Student: The target is a DUF952 domain-containing protein from Pseudomonadota.

Target sequence: MTDETAYKILTAPQFAALQAGRFEGAPVDVADGYIHLSTAAQLDETLAKHFAGQDGLVIAAVPLAPLGEALRWEVSRGGALFPHFYGRLEMRHVSASTALSRDAQGRALLP

Starting minibinder: SPPLSPAAQRLLERIRALGRRVEREIAQGGVTMAALREHRDILQAIRNDPRVSPAERQQLAAALAKVHRMLRAALDSQ

Predicted starting complex, target first:
Amino acid sequence: MTDETAYKILTAPQFAALQAGRFEGAPVDVADGYIHLSTAAQLDETLAKHFAGQDGLVIAAVPLAPLGEALRWEVSRGGALFPHFYGRLEMRHVSASTALSRDAQGRALLP
Amino acid sequence: SPPLSPAAQRLLERIRALGRRVEREIAQGGVTMAALREHRDILQAIRNDPRVSPAERQQLAAALAKVHRMLRAALDSQ
Repeated sequence: MTDETAYKILTAPQFAALQAGRFEGAPVDVADGYIHLSTAAQLDETLAKHFAGQDGLVIAAVPLAPLGEALRWEVSRGGALFPHFYGRLEMRHVSASTALSRDAQGRALLP
Repeated sequence: SPPLSPAAQRLLERIRALGRRVEREIAQGGVTMAALREHRDILQAIRNDPRVSPAERQQLAAALAKVHRMLRAALDSQ
């Protein structure tokens, strides 16, 4: 069984809502009807394409196995498969979180 | 083509109303969470309402996809 972990990029207000049990999803998650996640390999592209110039971001690690049948791998931008969570993201799904920071090459440090 | 069932007709009217709302909100500077929630609720209703036939689901999904493209374009520009 795979122990893969994906990541949710959150603004500080979104992370606060998640901690309080009130997170419904980022605007795009609400519009699409599922929580967008990124694999470790997808994270830097997602940050560059959709979060450029934003400060105060939090990266939340979400182990995929506990999501069960609510996890779907679906084709998205560029033809790659992305993990989508068809459920409500809560802190019980988060194994670790950290404020976004980057290494010397500009790559996001995982929590 | 056959007329839509009452359930499908009600969903189509919600889609049209949402489209007008989204256009207005874009003109005012960006879409609201209420519009995003209504899109989600319509999407779930199309998928799950047993009174909507498979052919009607295809037709409604196509209509909703036009609104979804406007929403995603607006979100990408914010």

All structures and binding effects here come from computed models of the complex, not from measurement.

The first variant is Q9R, at a glutamine in the binder's first helix that has no lasting contact with the target. What happens?

Tutor: Predicted binding is essentially unchanged. The arginine also fails to engage the target, probably because it lies too far away. The starting design remains the running best.

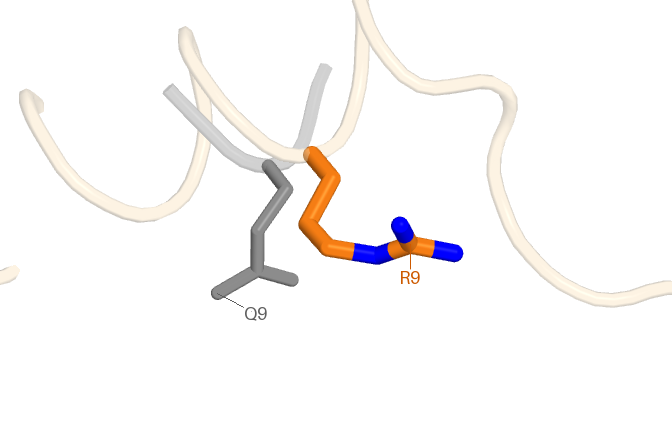
Close-up of Q9R, with the old side chain gray and the new one orange; target residues, blue in close-ups, are too distant to appear. The close-ups each come from a single predicted structure, whose polar contacts are dashed; a bond that most other predictions lack is treated as absent in the text.

Student: Binder R37, in helix 2, forms a salt bridge with target E24. What about R37H?

Tutor: It is predicted to weaken binding. Histidine only grazes target E24 and V30, and is probably too short and too rarely charged to keep the bridge. A new salt bridge between binder D76 and target R77 does not make up the loss, so R37 stays.

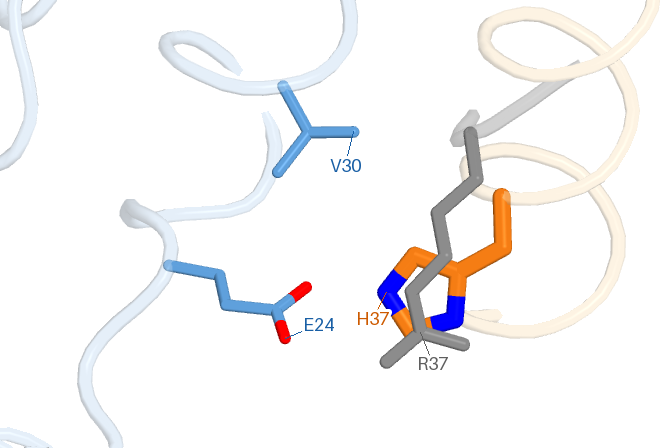
R37H with target E24 and V30.

Student: In helix 3, binder L75 rests against target P27 and V28. How does L75P fare?

Tutor: This variant is predicted to bind better and becomes the running best. The proline has no stable target contact, but the binder shifts. Its H39 now lies against target A31, and its R40 makes a backbone-to-backbone hydrogen bond with A31 and touches target G33. The salt bridges from binder R40 to target E24 and binder R72 to target D32 are lost. Proline tends to disturb helices, so the benefit may come indirectly, through the new seating.

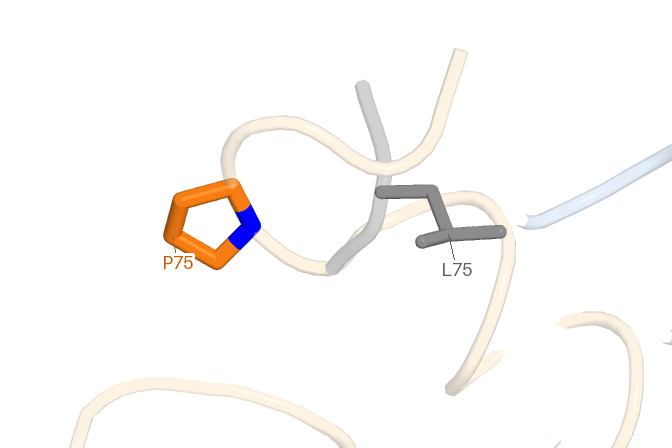
L75P, with the old binder overlaid on the new pose and no target residue near enough to draw.

Student: Next door, binder D76 just brushes target P27. What does D76L do?

Tutor: It is predicted to destabilize the complex greatly, and the binder can no longer be placed reliably. So faint a contact does not explain the loss, and the aspartate is kept.

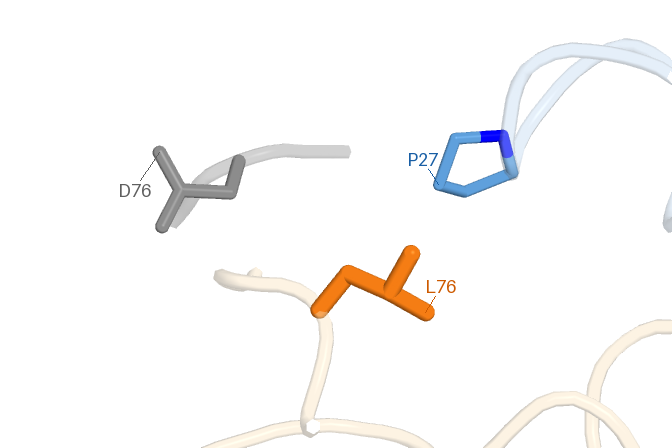
D76L overlaid on the earlier design's pose, with target P27.

Student: Then comes R37K/H39Y/R40V/A65W. Binder R37 pairs with target E24, H39 and R40 hydrogen-bond to the backbone of target A31, and A65 in helix 3 grazes target R77. What is the result?

Tutor: The set is expected to reduce affinity and is dropped. In a shifted pose, K37 touches target E24 without a salt bridge, Y39 lies against target V30, V40 skims both, and W65 finds no partner. Binder M33 moves from target V30 to A17, F23 and E24. Losing the polar anchors plausibly hurts, but no single mutation can be blamed.

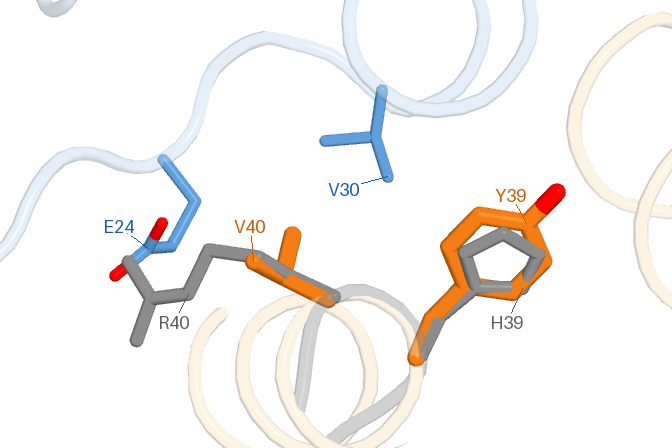
R40V and H39Y with target E24 and V30, the old binder overlaid on the new pose.

Student: Back at binder D76, with its light touch on target P27, what about D76I?

Tutor: It is predicted to bind much more weakly. Isoleucine does settle against target P27, but binder R72 loses target V28. Both hydrophobic replacements fare badly, suggesting that aspartate's charge or polarity matters here, and D76 stays.

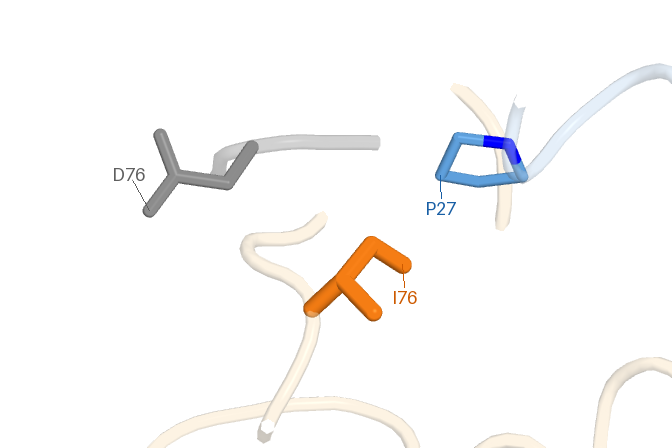
D76I with target P27, the old binder overlaid on the new pose.

Student: Binder H39 sits against target A31 and hydrogen-bonds to its backbone. How does H39Y do alone?

Tutor: It is predicted to bind far worse, with no dependable bound arrangement. Tyrosine is probably too long to make the same hydrogen bond. Why the variant with three accompanying mutations suffers less is unclear. H39 is retained.

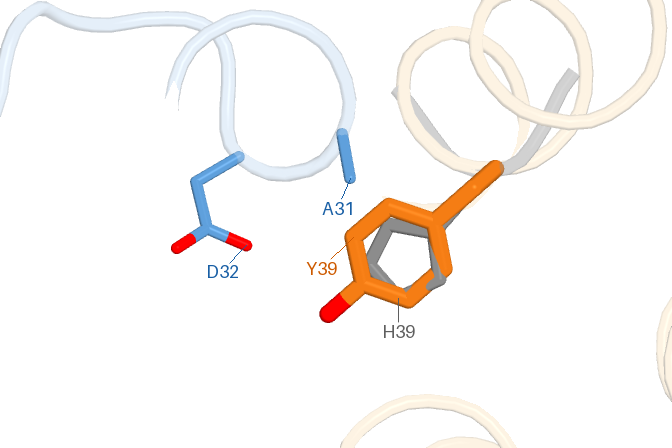
H39Y overlaid on the earlier design's pose, with target A31 and D32.

Student: Binder L36, in helix 2, covers target P27, V30 and A31. What follows from L36G?

Tutor: It is expected to reduce affinity sharply and is discarded. The binder's position becomes uncertain. Glycine leaves no side chain to cover this nonpolar patch and also tends to loosen helices, and either could contribute.

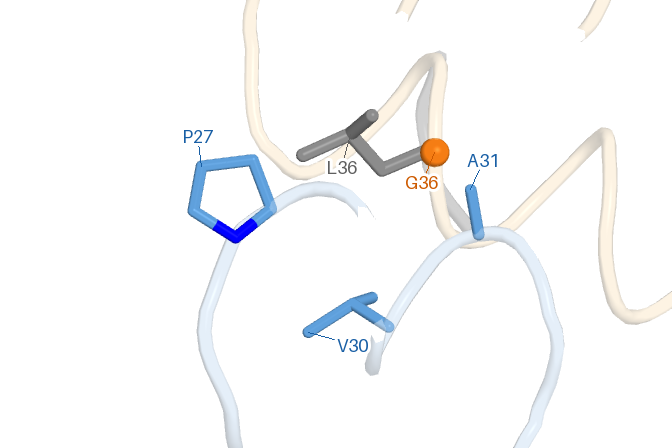
L36G overlaid on the earlier design's pose, with target P27, V30 and A31.

Student: And L36Y, replacing the same leucine over the same patch?

Tutor: That is predicted to strengthen binding, and it joins L75P in the running best. Tyrosine keeps target P27, V30 and A31 covered. Binder M33 gains target P27, and binder R37 and R40 gain target V30, although R40 lets go of target G33 and its backbone bond to A31, and binder R72 leaves target V28. The broad ring probably fills the patch more fully.

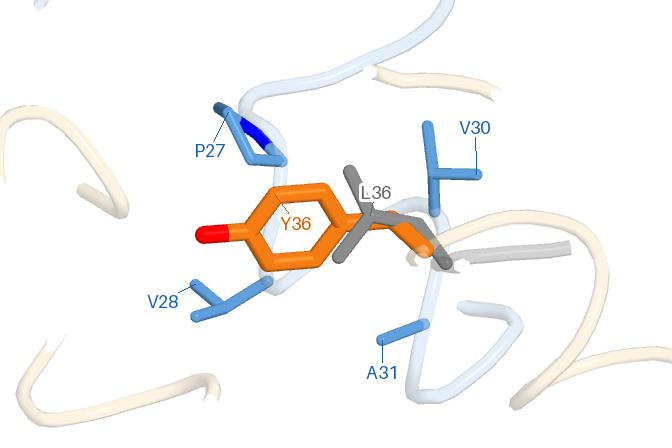
L36Y with target P27, V28, V30 and A31.

Student: Binder L71, in helix 3, has no consistent target contact. What about L71F?

Tutor: The variant is predicted to bind more weakly and is set aside. Phenylalanine reaches target A31, so the contacts do not account for the decline. An added contact need not be an improvement.

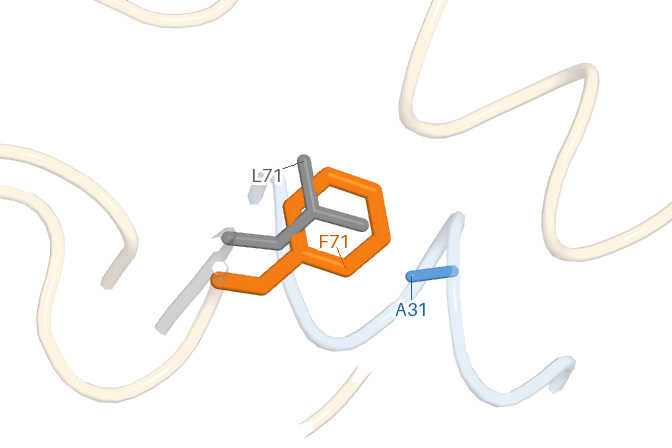
L71F with target A31.

Student: Binder Q9 still has no partner on the target. Does Q9R behave differently in this running best?

Tutor: It is again predicted to bind about as well. The arginine remains away from the interface and is not carried forward.

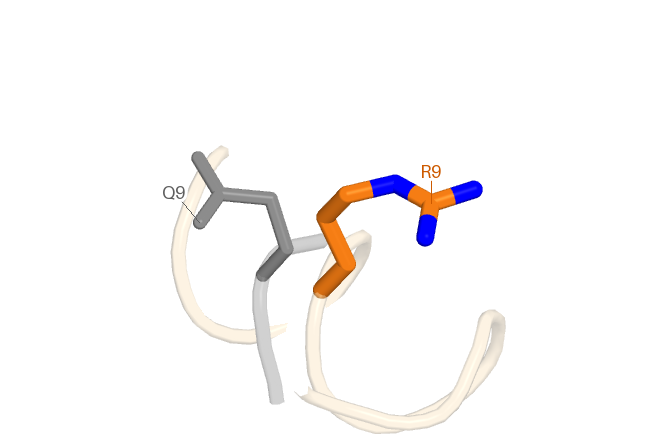
Q9R, with no target residue close enough to show.

Student: Near the end of helix 3, binder S77 shares a backbone-to-backbone hydrogen bond with target V28. What does S77L do?

Tutor: It is predicted to weaken binding severely, so serine stays. The hydrogen bond disappears and leucine finds no replacement contact. Binder Q78 loses target H50 and F51, and binder R40 loses target V30, while binder R72 gains target V28 and a hydrogen bond to H50. A small polar residue may be what lets this end of the backbone approach the target.

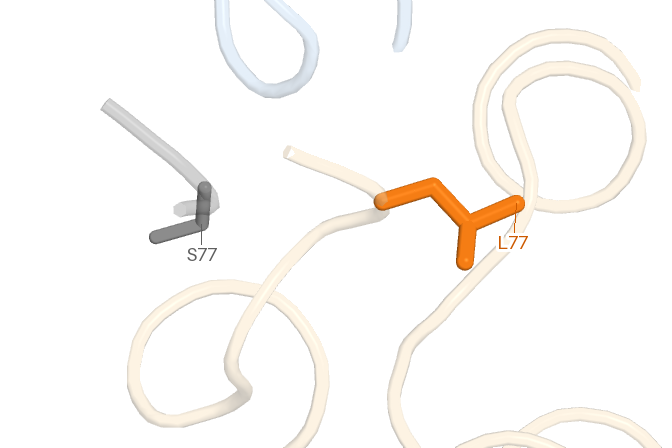
S77L, with the old binder overlaid on the new pose and no target residue within drawing range.

Student: Binder A65 now has no persistent contact with the target. How about A65D?

Tutor: Predicted affinity hardly moves, and the running best is unchanged. The aspartate does form a salt bridge with target R77, but the cost of taking charged groups out of water may cancel the benefit.

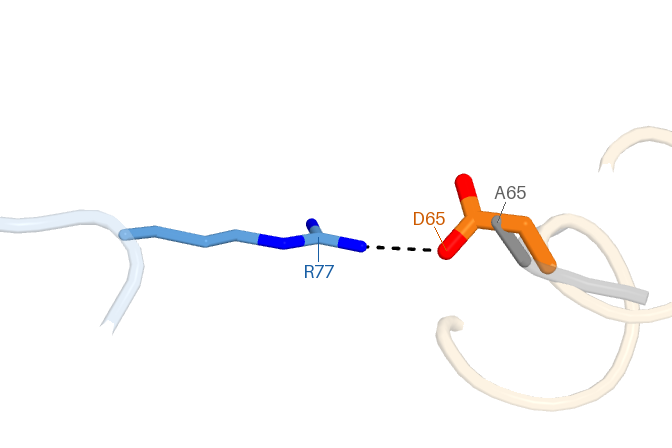
A65D with target R77.

Student: Next is A62R/A65D/L71F/P75L, all at helix 3 residues that currently lack a stable target contact. How does it fare?

Tutor: It is predicted to bind more tightly and becomes the running best. D65 pairs with target R77, F71 meets target A31, the restored L75 rests on target P27, and R62 has no lasting partner. Binder H68 also gains target R77, and binder R40 recovers target G33 and the backbone bond to A31 while leaving V30.

On their own, L71F is unfavorable and A65D neutral, and P75L reverses an earlier gain. The mutations may therefore depend on one another or on Y36, and none can take the credit individually.

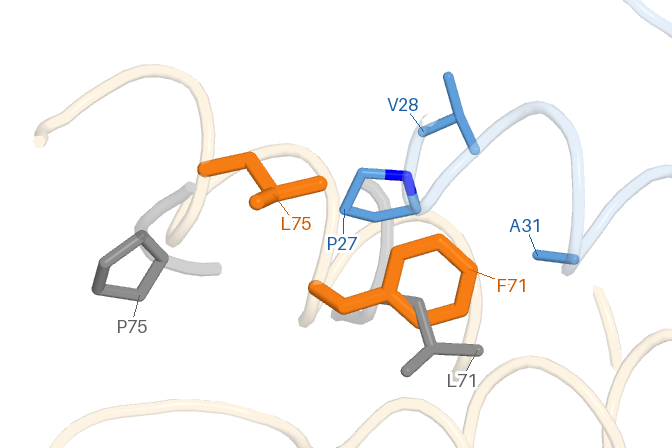
L71F and P75L with target P27, V28 and A31.

Student: What about H39F/K66E/L75M/D76G? Binder H39 holds the backbone of target A31, K66 has no regular partner, L75 touches target P27, and D76 now lies against target H50 and hydrogen-bonds to it.

Tutor: This is predicted to destabilize the complex severely and is not kept. No trustworthy pose emerges. Phenylalanine and glycine cannot make the side-chain hydrogen bonds of the residues they replace, which is a likely cause, though the effects cannot be separated.

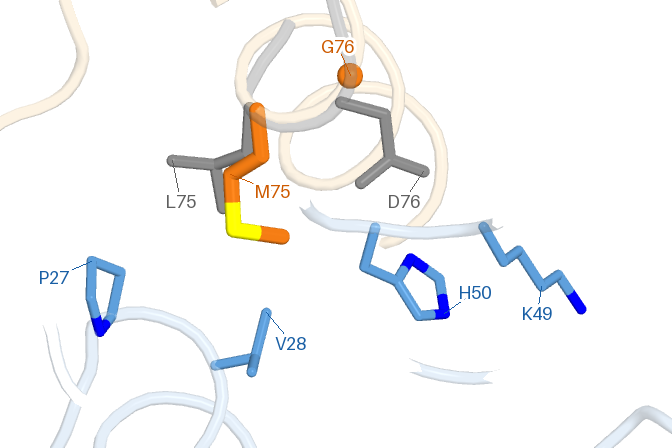
L75M and D76G overlaid on the earlier design's pose, with target P27, V28, K49 and H50.

Student: And H39L alone, at the histidine bonded to target A31?

Tutor: It is predicted to bind far more weakly, again without a reliable placement, so H39 stays. Leucine cannot supply the hydrogen bond. Every variant replacing this histidine does worse, suggesting that both its compact ring and its polar nitrogens suit the site.

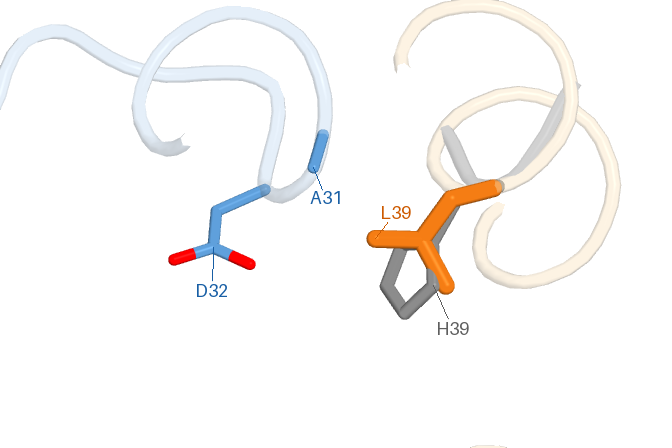
H39L overlaid on the earlier design's pose, with target A31 and D32.

Student: What happens with M33L/L43R/F71Y/R72K? In helix 2, binder M33 touches target V30 and L43 touches target D32. Binder F71 meets target A31, while R72 lies along target V28 and H50, hydrogen-bonding to the latter.

Tutor: It is expected to reduce affinity greatly, leaving the running best in place. The binding mode is too uncertain to read contacts from. L43R adds bulk and charge at the interface, and lysine lacks arginine's reach, but any of the four mutations could be responsible.

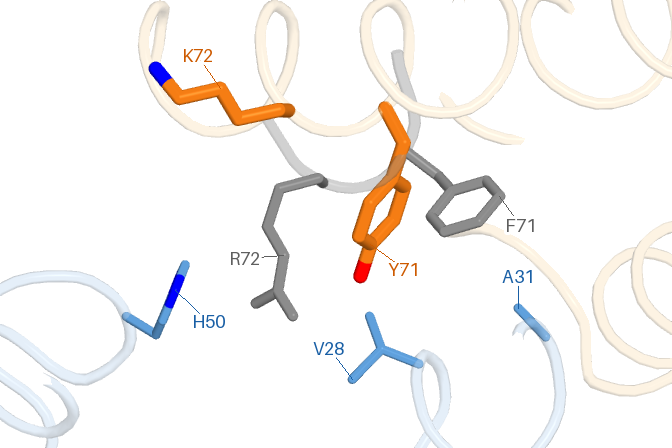
R72K and F71Y overlaid on the earlier design's pose, with target V28, A31 and H50.

Student: Which design is best overall?

Tutor: The one carrying L36Y/A62R/A65D/L71F relative to the start, with leucine back at position 75. It is predicted to bind far better than the starting design, and its interface is modelled with confidence.

Final sequence: SPPLSPAAQRLLERIRALGRRVEREIAQGGVTMAAYREHRDILQAIRNDPRVSPAERQQLARALDKVHRMFRAALDSQ

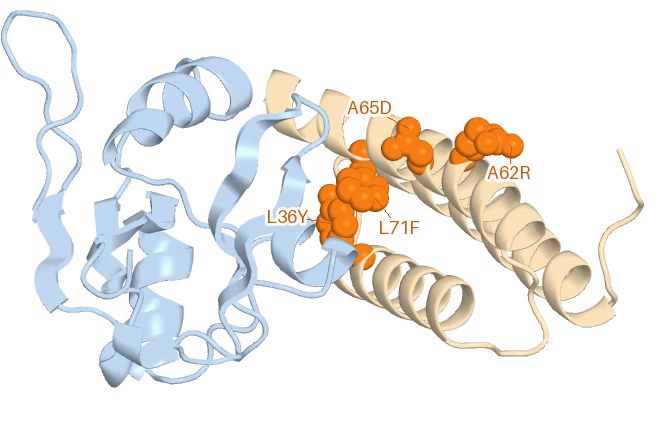
The final complex, with the target pale blue, the binder pale orange and side chains that differ from the start as orange spheres.

Student: So what does this target want from a binder?

Tutor: The predictions favor two helices covering the nonpolar patch of target P27, V28, V30 and A31. Binder position 36 needs a large side chain, with tyrosine the best of those tried. Binder M33, F71 and L75 extend the cover, though the preferences at 71 and 75 appear to depend on context.

Around the patch, they favor well-placed polar groups: histidine at binder position 39 for the backbone of target A31, and arginine at 37 for target E24. The best model also bonds the backbone of binder R40 to target A31, binder H68 to target D32, and binder R72 and D76 to target H50. Binder D65 pairs with target R77, though that adds little alone.

They disfavor glycine at binder position 36, replacing H39, shortening R37, and bulky hydrophobic residues at 76 or 77, where aspartate and serine do better.